# Side-chain swaps in a nanobody against a Streptomyces protein

The target is a carrier domain-containing protein from Streptomyces.

Target sequence: MERSTASEPPTLDELREAVAGLLGTTPEDIPVDGNLLQLGVDSICVMRLVNGWRRAGLRVSSRELFAEPTLLAWHRHLDALGHDTSGEARR

Starting nanobody, numbered sequentially along its chain: EVQLVESGGGLVQPGGSLRLSCVGSGRISGSLYLGWYRQAPGQEPEFLARIFSSGRTRYADSVKGRFTISRDLAKSTVYLQMDYLKPEDTAVYYCNAISLSLGTEAWGQGTQVTVSS

Folding the sequences together gives this model.
Amino acid sequence: MERSTASEPPTLDELREAVAGLLGTTPEDIPVDGNLLQLGVDSICVMRLVNGWRRAGLRVSSRELFAEPTLLAWHRHLDALGHDTSGEARR
Amino acid sequence: EVQLVESGGGLVQPGGSLRLSCVGSGRISGSLYLGWYRQAPGQEPEFLARIFSSGRTRYADSVKGRFTISRDLAKSTVYLQMDYLKPEDTAVYYCNAISLSLGTEAWGQGTQVTVSS
């Protein structure tokens, strides 16, 4: 069964591009395991991402994003939200 | 910040096609999520399609195989090609942009599509 039409999470590449856009740089400058806070992603940047993802149907928590501030951790968290008990697009 | 203007709606017979356009003022970059929704009278708004920053697309089941979203970033335009139209597709169609970098969302004013048998 397909998942909710509004709540598909970003791919790792899409997430990397989004963060690069926030920082005014290119995706190649953002290591997937690098500390995003050290790269310049502050609380305002996180809240902007949270607001945008909420508008796209993902109920993401800023608390979890701050707890592990890397693209890999963020991708795992976002992906889990998209594949929650709401049904799996892969069925 | 970004303003969106839809066009291309109109009256079409069942089985016909229409192509909707949505032109953005200001910067429409590849970092935007761009999408289309529709709302028929007395109904909740319905998600139809989204094109992500990567160019990856997503469709509602109700339109998969009949509708195609695309974009031309050089023209700041997103499109919805609608084929095999049915009376049930009659609605006001809205384009939508989400800026992750700003945390904002923009909507167009809508364009009416009427599919009349």
């Amino acid at each position: 069964m397909e998942r909710s039409t509004a709540s598909e999470p970003p791919t790792l590449d899409e997430l990397r591009e989004a963060v690069a856009g926030l920082l005014g740089t290119t995706p190649e400058d953002i290591p997937v395991d690098g500390n995003l806070l050290q790269l310049g992603v502050d609380s305002i940047c996180v809240m902007r991402l949270v607001n945008g993802w909420r508008r796209a149907g993902l109920r993401v928590s800023s608390r979890e994003l701050f707890a592990e501030p890397t693209l890999l951790a963020w991708h795992r968290h976002l992906d889990a939200l998209g594949h929650d008990t709401s049904g799996e697009a892969r069925r | 910040e970004v303003q969106l203007v839809e066009s291309g709606g109109g009256l079409v017979q069942p089985g016909g096609s229409l192509r909707l356009s949505c032109v953005g003022s200001g910067r429409i970059s590849g970092s935007l999520y761009l999408g289309w929704y529709r709302q028929a009278p007395g109904q909740e708004p319905e998600f139809l399609a989204r094109i992500f920053s990567s160019g990856r697309t997503r469709y509602a089941d109700s339109v998969k195989g009949r509708f195609t979203i695309s974009r031309d970033l050089a023209k700041s335009t997103v499109y919805l090609q609608m084929d095999y139209l049915k009376p049930e597709d009659t609605a006001v169609y809205y384009c939508n942009a989400i800026s992750l970098s700003l945390g904002t969302e923009a909507w167009g004013q809508g364009t009416q599509v009427t599919v009349s048998s």

All structures and outcomes here are computed, not measured, and real binding may differ.

## 1. Position 33

Is the interaction with the target likely to be reinforced by Y to F at position 33?

Prediction: No, likely badly undermined. In the parent, the best design so far, Y33 of CDR1 rests against target A56. The swap removes only a hydroxyl, yet the variant has no reliable bound pose. That contact does not explain the loss. The parent stays.

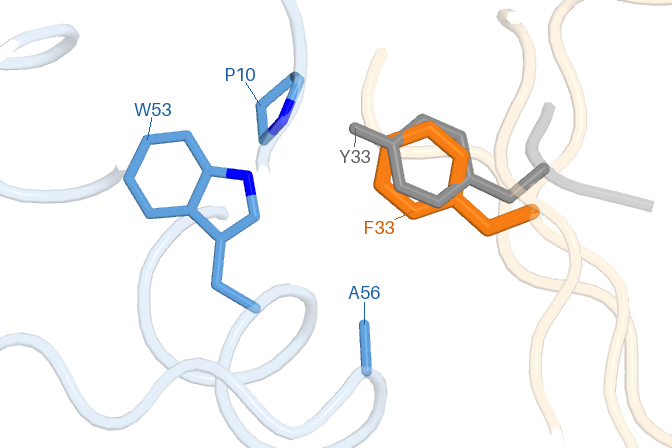
Y to F at position 33 near target P10, W53 and A56, with the old side chain gray, the new one orange and target residues blue. The close-ups each come from a single predicted structure, whose polar contacts are dashed; a bond that most other predictions lack is treated as absent in the text.

## 2. Position 102

Rate L to I at position 102 as positive, negative, or null for affinity.

Prediction: Strongly negative, most likely. L102 in CDR3 only grazes target R48, but the variant cannot be placed with confidence. Isoleucine branches closer to the backbone, which may disturb the loop. The swap is dropped.

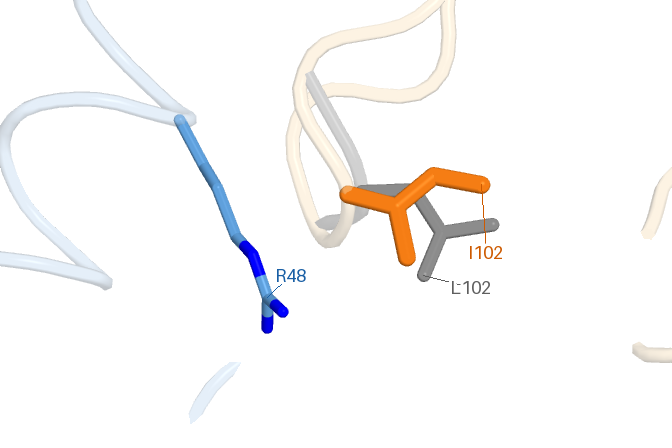
L to I at position 102 beside target R48.

## 3. Position 52

True or false: F to E at position 52 would boost the binder's affinity for the target.

Prediction: False; expected affinity goes down sharply. F52 in CDR2 brushes target E8 and E14. Another negative charge plausibly repels these glutamates, and no dependable pose emerges. The parent stands.

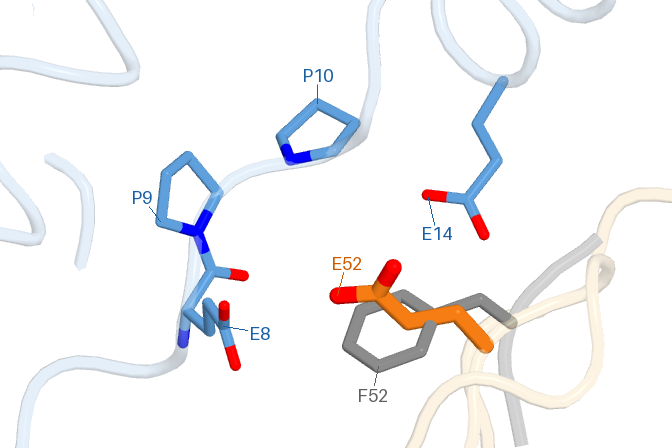
F to E at position 52 near target E8 and E14.

## 4. Positions 52, 100, 101 and 102

Determine whether binding rises after F to Y at position 52, L to Y at 100, S to A at 101 and L to A at 102.

Prediction: No, modelled binding falls steeply. In CDR3, L100 lies against G52 and W53 of a target helix, while the other replaced residues make only glancing contacts. Tyrosine may crowd that spot, but the uncertain pose cannot be blamed on any one swap. None is kept.

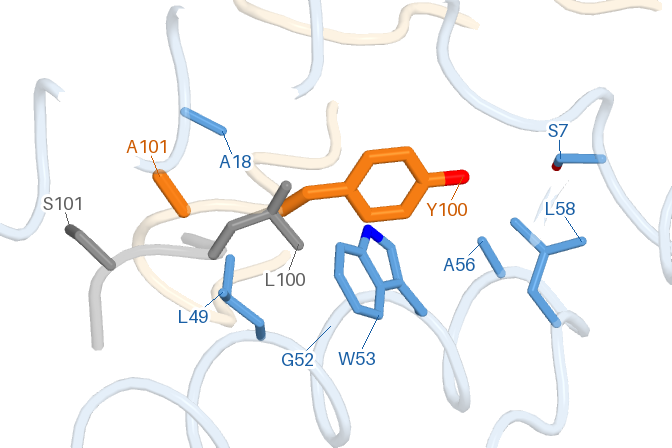
L to Y at position 100 and S to A at 101 near target L49, G52 and W53.

## 5. Positions 33, 58, 98 and 102

Would Y to F at position 33, R to D at 58, I to L at 98 and L to P at 102 likely compromise the binder's hold on the target?

Prediction: Yes, likely compromising it severely. R58 in CDR2 forms a salt bridge with target E8, which aspartate would tend to repel. Proline also restricts the CDR3 backbone. Either could contribute to the lack of a settled pose, as could the other swaps. The parent remains.

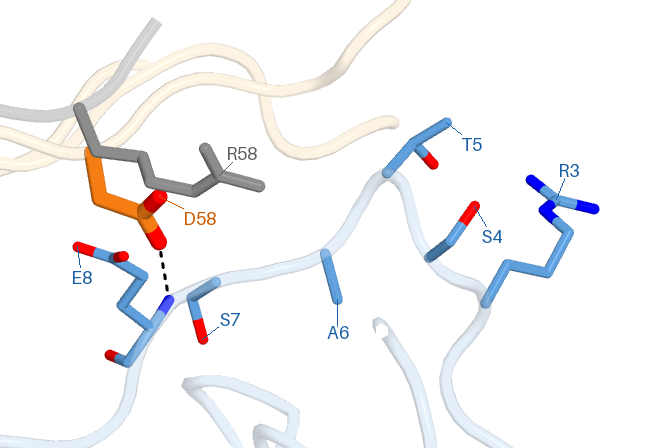
R to D at position 58 near target S7 and E8.

## 6. Position 56

Is the interaction likely to be reinforced by R to Q at position 56?

Prediction: No, likely much weakened. R56 in CDR2 pairs with target E8 and E14, leans on T11 and hydrogen bonds to the P9 backbone. Shorter, neutral glutamine cannot form salt bridges, probably explaining why no convincing pose appears. R56 stays.

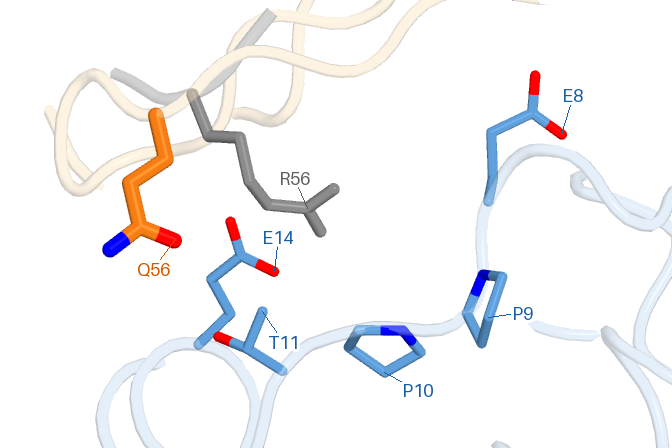
Target E8, P9, T11 and E14 around R to Q at position 56.

## 7. Position 100

Rate L to T at position 100 as positive, negative, or null for affinity.

Prediction: Very negative, most likely. Threonine is smaller and more polar than leucine, so it presumably covers the nonpolar patch at target G52 and W53 poorly. The pose becomes unreliable, and L100 is retained.

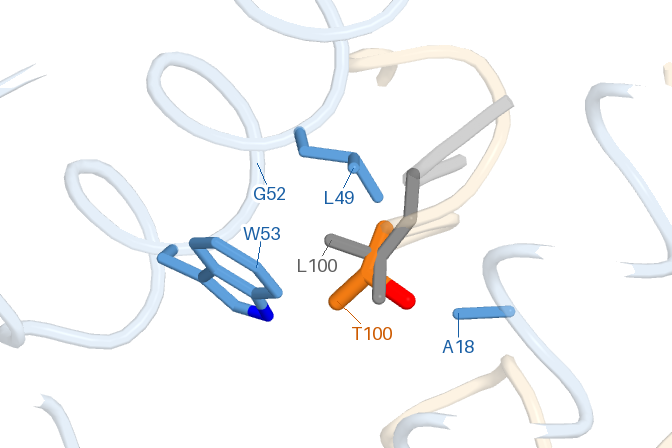
L to T at position 100 near target G52 and W53.

## 8. Position 103

True or false: G to T at position 103 would boost affinity.

Prediction: False; computed affinity drops a long way. G103 in CDR3 skims target R48, N51 and G52. A side chain may not fit so near the helix, or the loop may need glycine's flexibility. No firm pose results, and the parent stays.

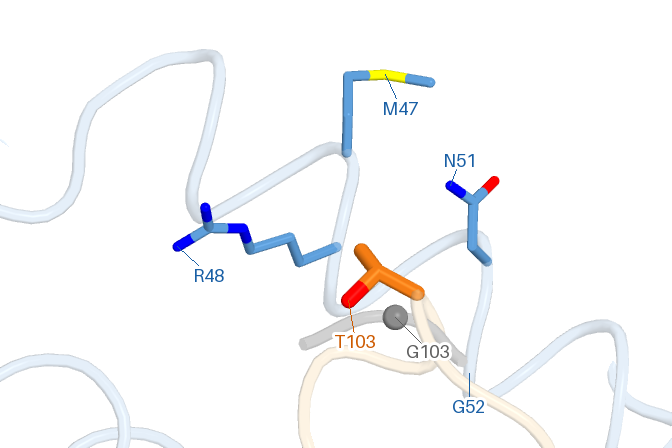
G to T at position 103, overlaid on the parent's pose near target R48, N51 and G52.

## 9. Positions 52 and 102

Determine whether binding rises after F to Y at position 52 and L to I at 102.

Prediction: No, it is expected to fall heavily. Tyrosine offers a hydroxyl near target E8 and E14, but the variant has no trustworthy pose. Isoleucine at 102 already fares badly alone, so tyrosine's own effect is unclear. Both swaps are dropped.

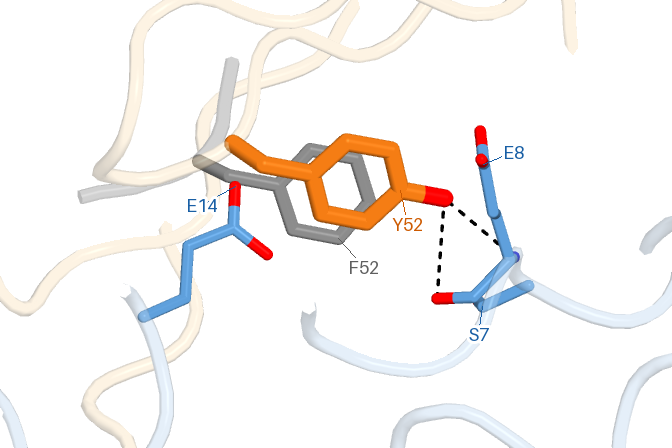
F to Y at position 52 near target S7, E8 and E14.

## 10. Position 98

Would I to L at position 98 likely compromise the hold?

Prediction: Yes, likely to a large degree. I98 in CDR3 nestles against target G52, R55 and A56. Leucine has the same size but branches differently, and the loss of a clear pose suggests that shape matters here. I98 stays.

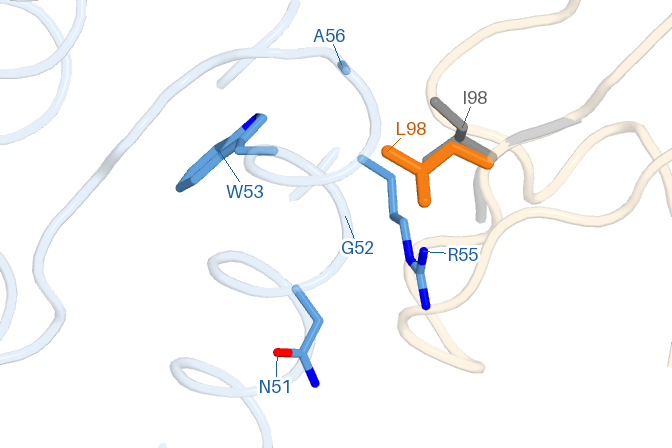
I to L at position 98, overlaid on the parent's pose near target G52, R55 and A56.

## 11. Positions 102 and 103

Is the interaction likely to be reinforced by L to Y at position 102 and G to A at 103?

Prediction: No, likely greatly undermined. Both swaps add bulk where CDR3 passes target R48, and the variant finds no assured placement. Crowding is plausible, though their effects cannot be separated. Neither is kept.

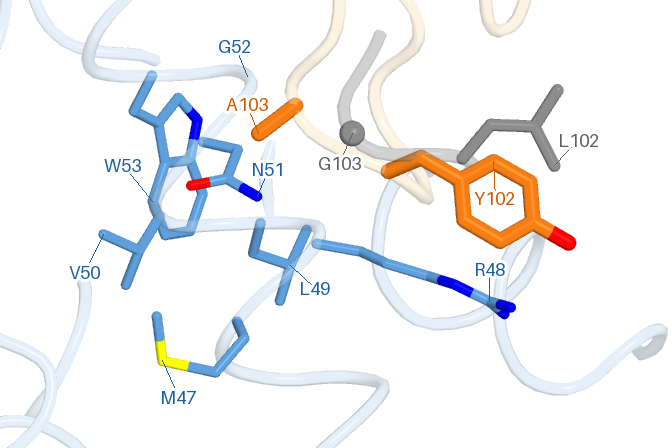
L to Y at position 102 and G to A at 103, overlaid on the parent's pose near target R48, N51 and G52.

## 12. Position 58

Rate R to F at position 58 as positive, negative, or null for affinity.

Prediction: Positive, most likely. Phenylalanine gives up the salt bridge with target E8 but still lies against that residue, and binder R50 gains contact with target A56. An exposed salt bridge competes with water, so the packing may be worth more here. This variant becomes the parent.

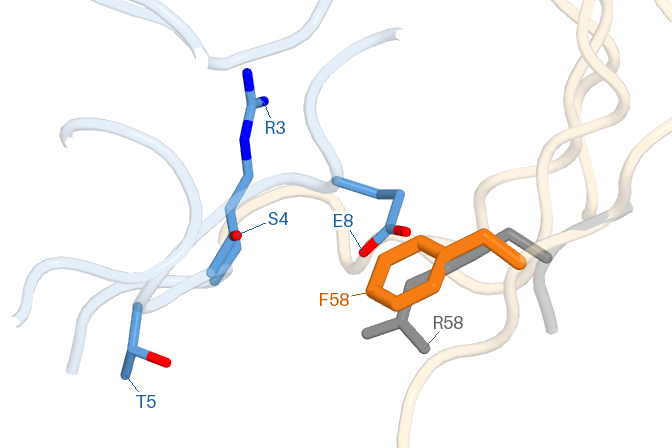
R to F at position 58 near target T5 and E8.

## 13. Positions 32 and 99

True or false: L to Q at position 32 with S to D at 99 would boost affinity.

Prediction: True, predicted affinity goes up. Neither original residue touches the target consistently. Q32 in CDR1 now brushes target A18, while D99 in CDR3 still has no lasting contact. Binder Y33 gains packing and a hydrogen bond with target W53, suggesting an indirect benefit through loop positioning. Both swaps are carried forward, with neither credited alone.

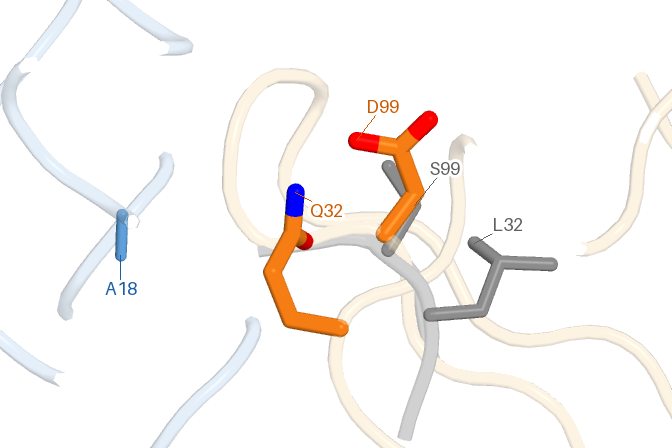
L to Q at position 32 and S to D at 99, shown with target A18.

## 14. Positions 33, 98, 103 and 105

Determine whether binding rises after Y to F at position 33, I to Y at 98, G to F at 103 and E to Q at 105.

Prediction: No, modelled binding plunges. The swaps remove the hydroxyl from Y33, which bonds to target W53, and the charge from E105 in CDR3, which pairs with target R55. They also introduce bulky rings beside that helix. Any of these might explain the unresolved pose. The parent stands.

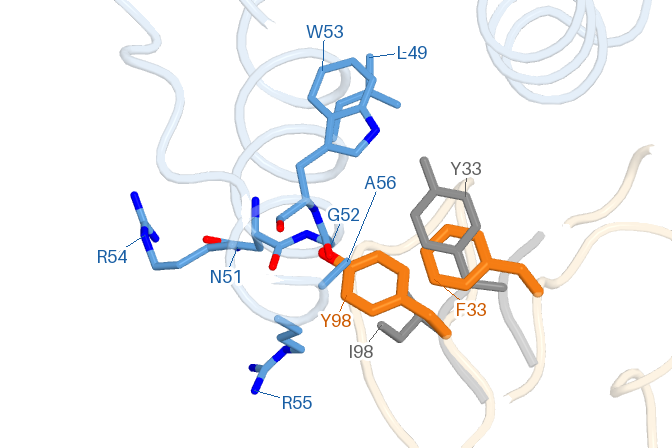
Y to F at position 33 and I to Y at 98, overlaid on the parent's pose near target W53, R55 and A56.

## 15. Positions 58 and 105

Would F to R at position 58 and E to A at 105 likely compromise the hold?

Prediction: Yes, likely compromising it badly. R58 regains its salt bridge with target E8. A105 still touches target R55 but cannot pair with its charge, and the backbone of binder G103 gains a hydrogen bond to R55. Undoing a favorable swap and losing the R55 salt bridge may together outweigh these gains. Neither swap is kept.

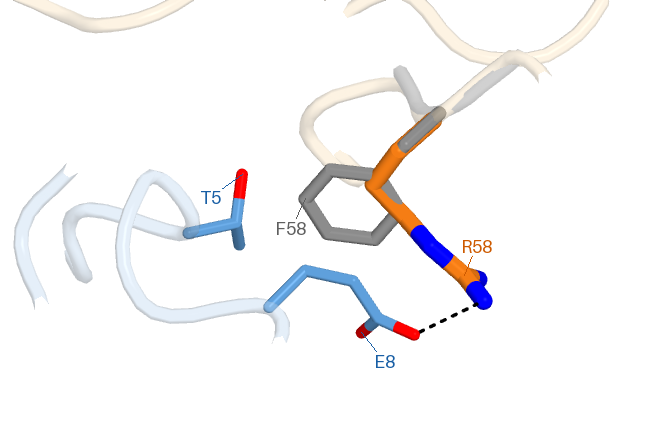
F to R at position 58 near target T5 and E8.

## 16. Positions 33, 100, 101 and 102

Is the interaction likely to be reinforced by Y to E at position 33, L to F at 100, S to R at 101 and L to V at 102?

Prediction: No, likely deeply undermined. Glutamate replaces a ring that contacts target W53 and A56, phenylalanine adds bulk by G52, and arginine brings like charge near R48. With no credible pose, the cause remains open. The parent stays.

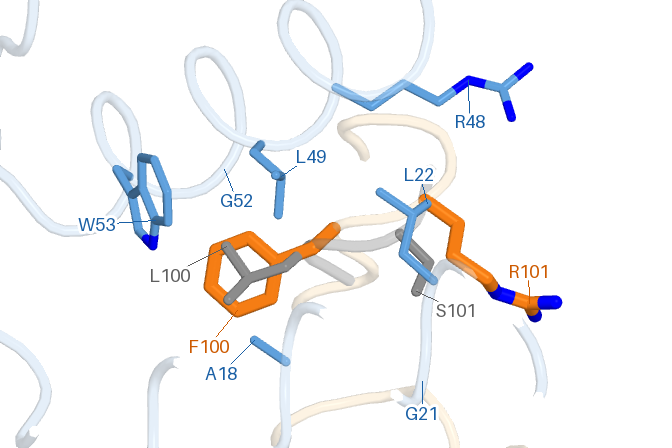
L to F at position 100 and S to R at 101 near target L22, R48, G52 and W53.

## 17. Positions 33, 52, 58 and 105

Rate Y to F at position 33, F to L at 52, F to R at 58 and E to A at 105, together, as positive, negative, or null for affinity.

Prediction: Positive, most likely. The binder shifts its pose. F33 leaves target W53 and A56 for P10, E14 and A18, a largely nonpolar site suited to a plain ring. L52 lies along target E14 and E17, where F52 met E8 and E14. R58 forms salt bridges with target E8 and E14, while A105 gives up the charge pairing with R55 but rests on R55 and A56.

Elsewhere, Q32 settles onto target A18 and framework Y37 hydrogen bonds to target S7. Binder R50 loses target A56, and binder S54 loses target E14.

Variant 15 has the same parent and the same swaps at 58 and 105, so adding those at 33 and 52 makes the difference, though their shares are unknown. This variant becomes the parent.

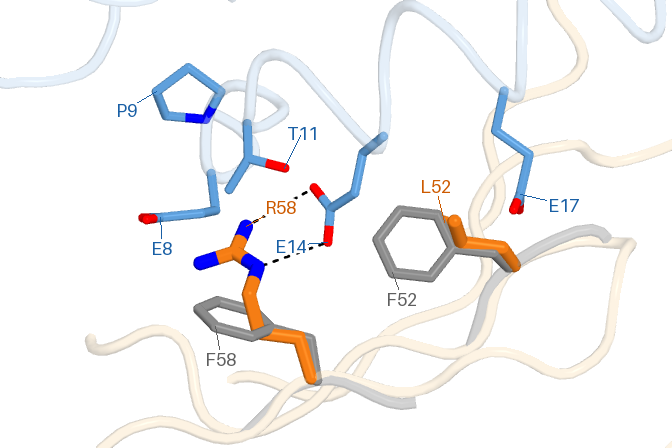
F to R at position 58 and F to L at 52 near target E8, E14 and E17, with the old binder overlaid on the new pose.

## 18. Position 33

True or false: F to V at position 33 would boost affinity.

Prediction: False; expected affinity goes down markedly. Valine is nonpolar but probably too short to span target P10, E14 and A18 as the ring does. The pose is no longer dependable, and F33 stays.

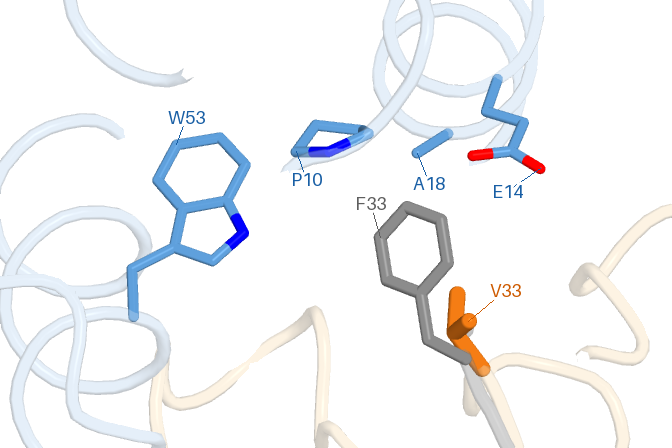
F to V at position 33, overlaid on the parent's pose near target P10, E14 and A18.

## What this target wants from a binder

Variant 17 is the best overall, with a confidently modelled interface and a predicted outcome far better than the start. It carries the new residues Q32, F33, L52, D99 and A105, with R58 restored.

Final sequence: EVQLVESGGGLVQPGGSLRLSCVGSGRISGSQFLGWYRQAPGQEPEFLARILSSGRTRYADSVKGRFTISRDLAKSTVYLQMDYLKPEDTAVYYCNAIDLSLGTAAWGQGTQVTVSS

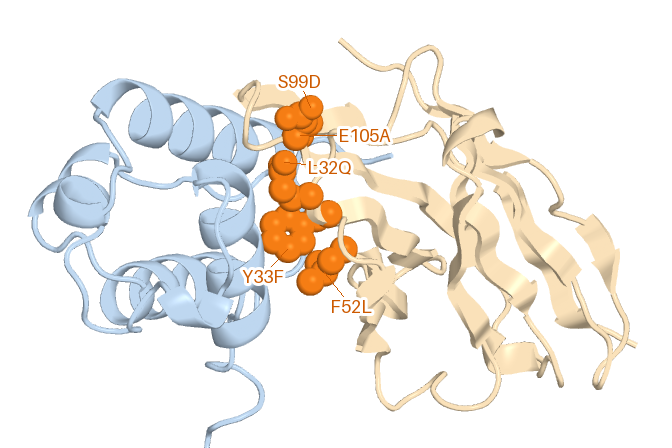
The whole final complex, with the target pale blue, the binder pale orange and side chains that differ from the start as orange spheres.

The predictions favor positive charge in CDR2 facing the target's glutamates. In the final pose, R50 pairs with target E14, R56 with E17, and R58 with E8 and E14, while S54 hydrogen bonds to E17. Neutralizing position 56 or making 52 acidic is disfavored in the starting design. Position 58 is more flexible, since phenylalanine is preferred in the earlier pose.

They also favor fitted nonpolar side chains: a ring at 33 against target P10, E14 and A18, I98 against A56, and L100 against L49 and W53. G103 bonds through its backbone to target N51. Framework Y37, P45, F47, Y94 and W107 cradle the target's N-terminal loop, although no variant tests them.

Avoid shrinking 33 or 100, reshaping 98 or 102, or adding a side chain at 103. Finally, judge swaps in context: phenylalanine at 33 is strongly disfavored alone in the starting design, yet sits at the heart of the best predicted interface.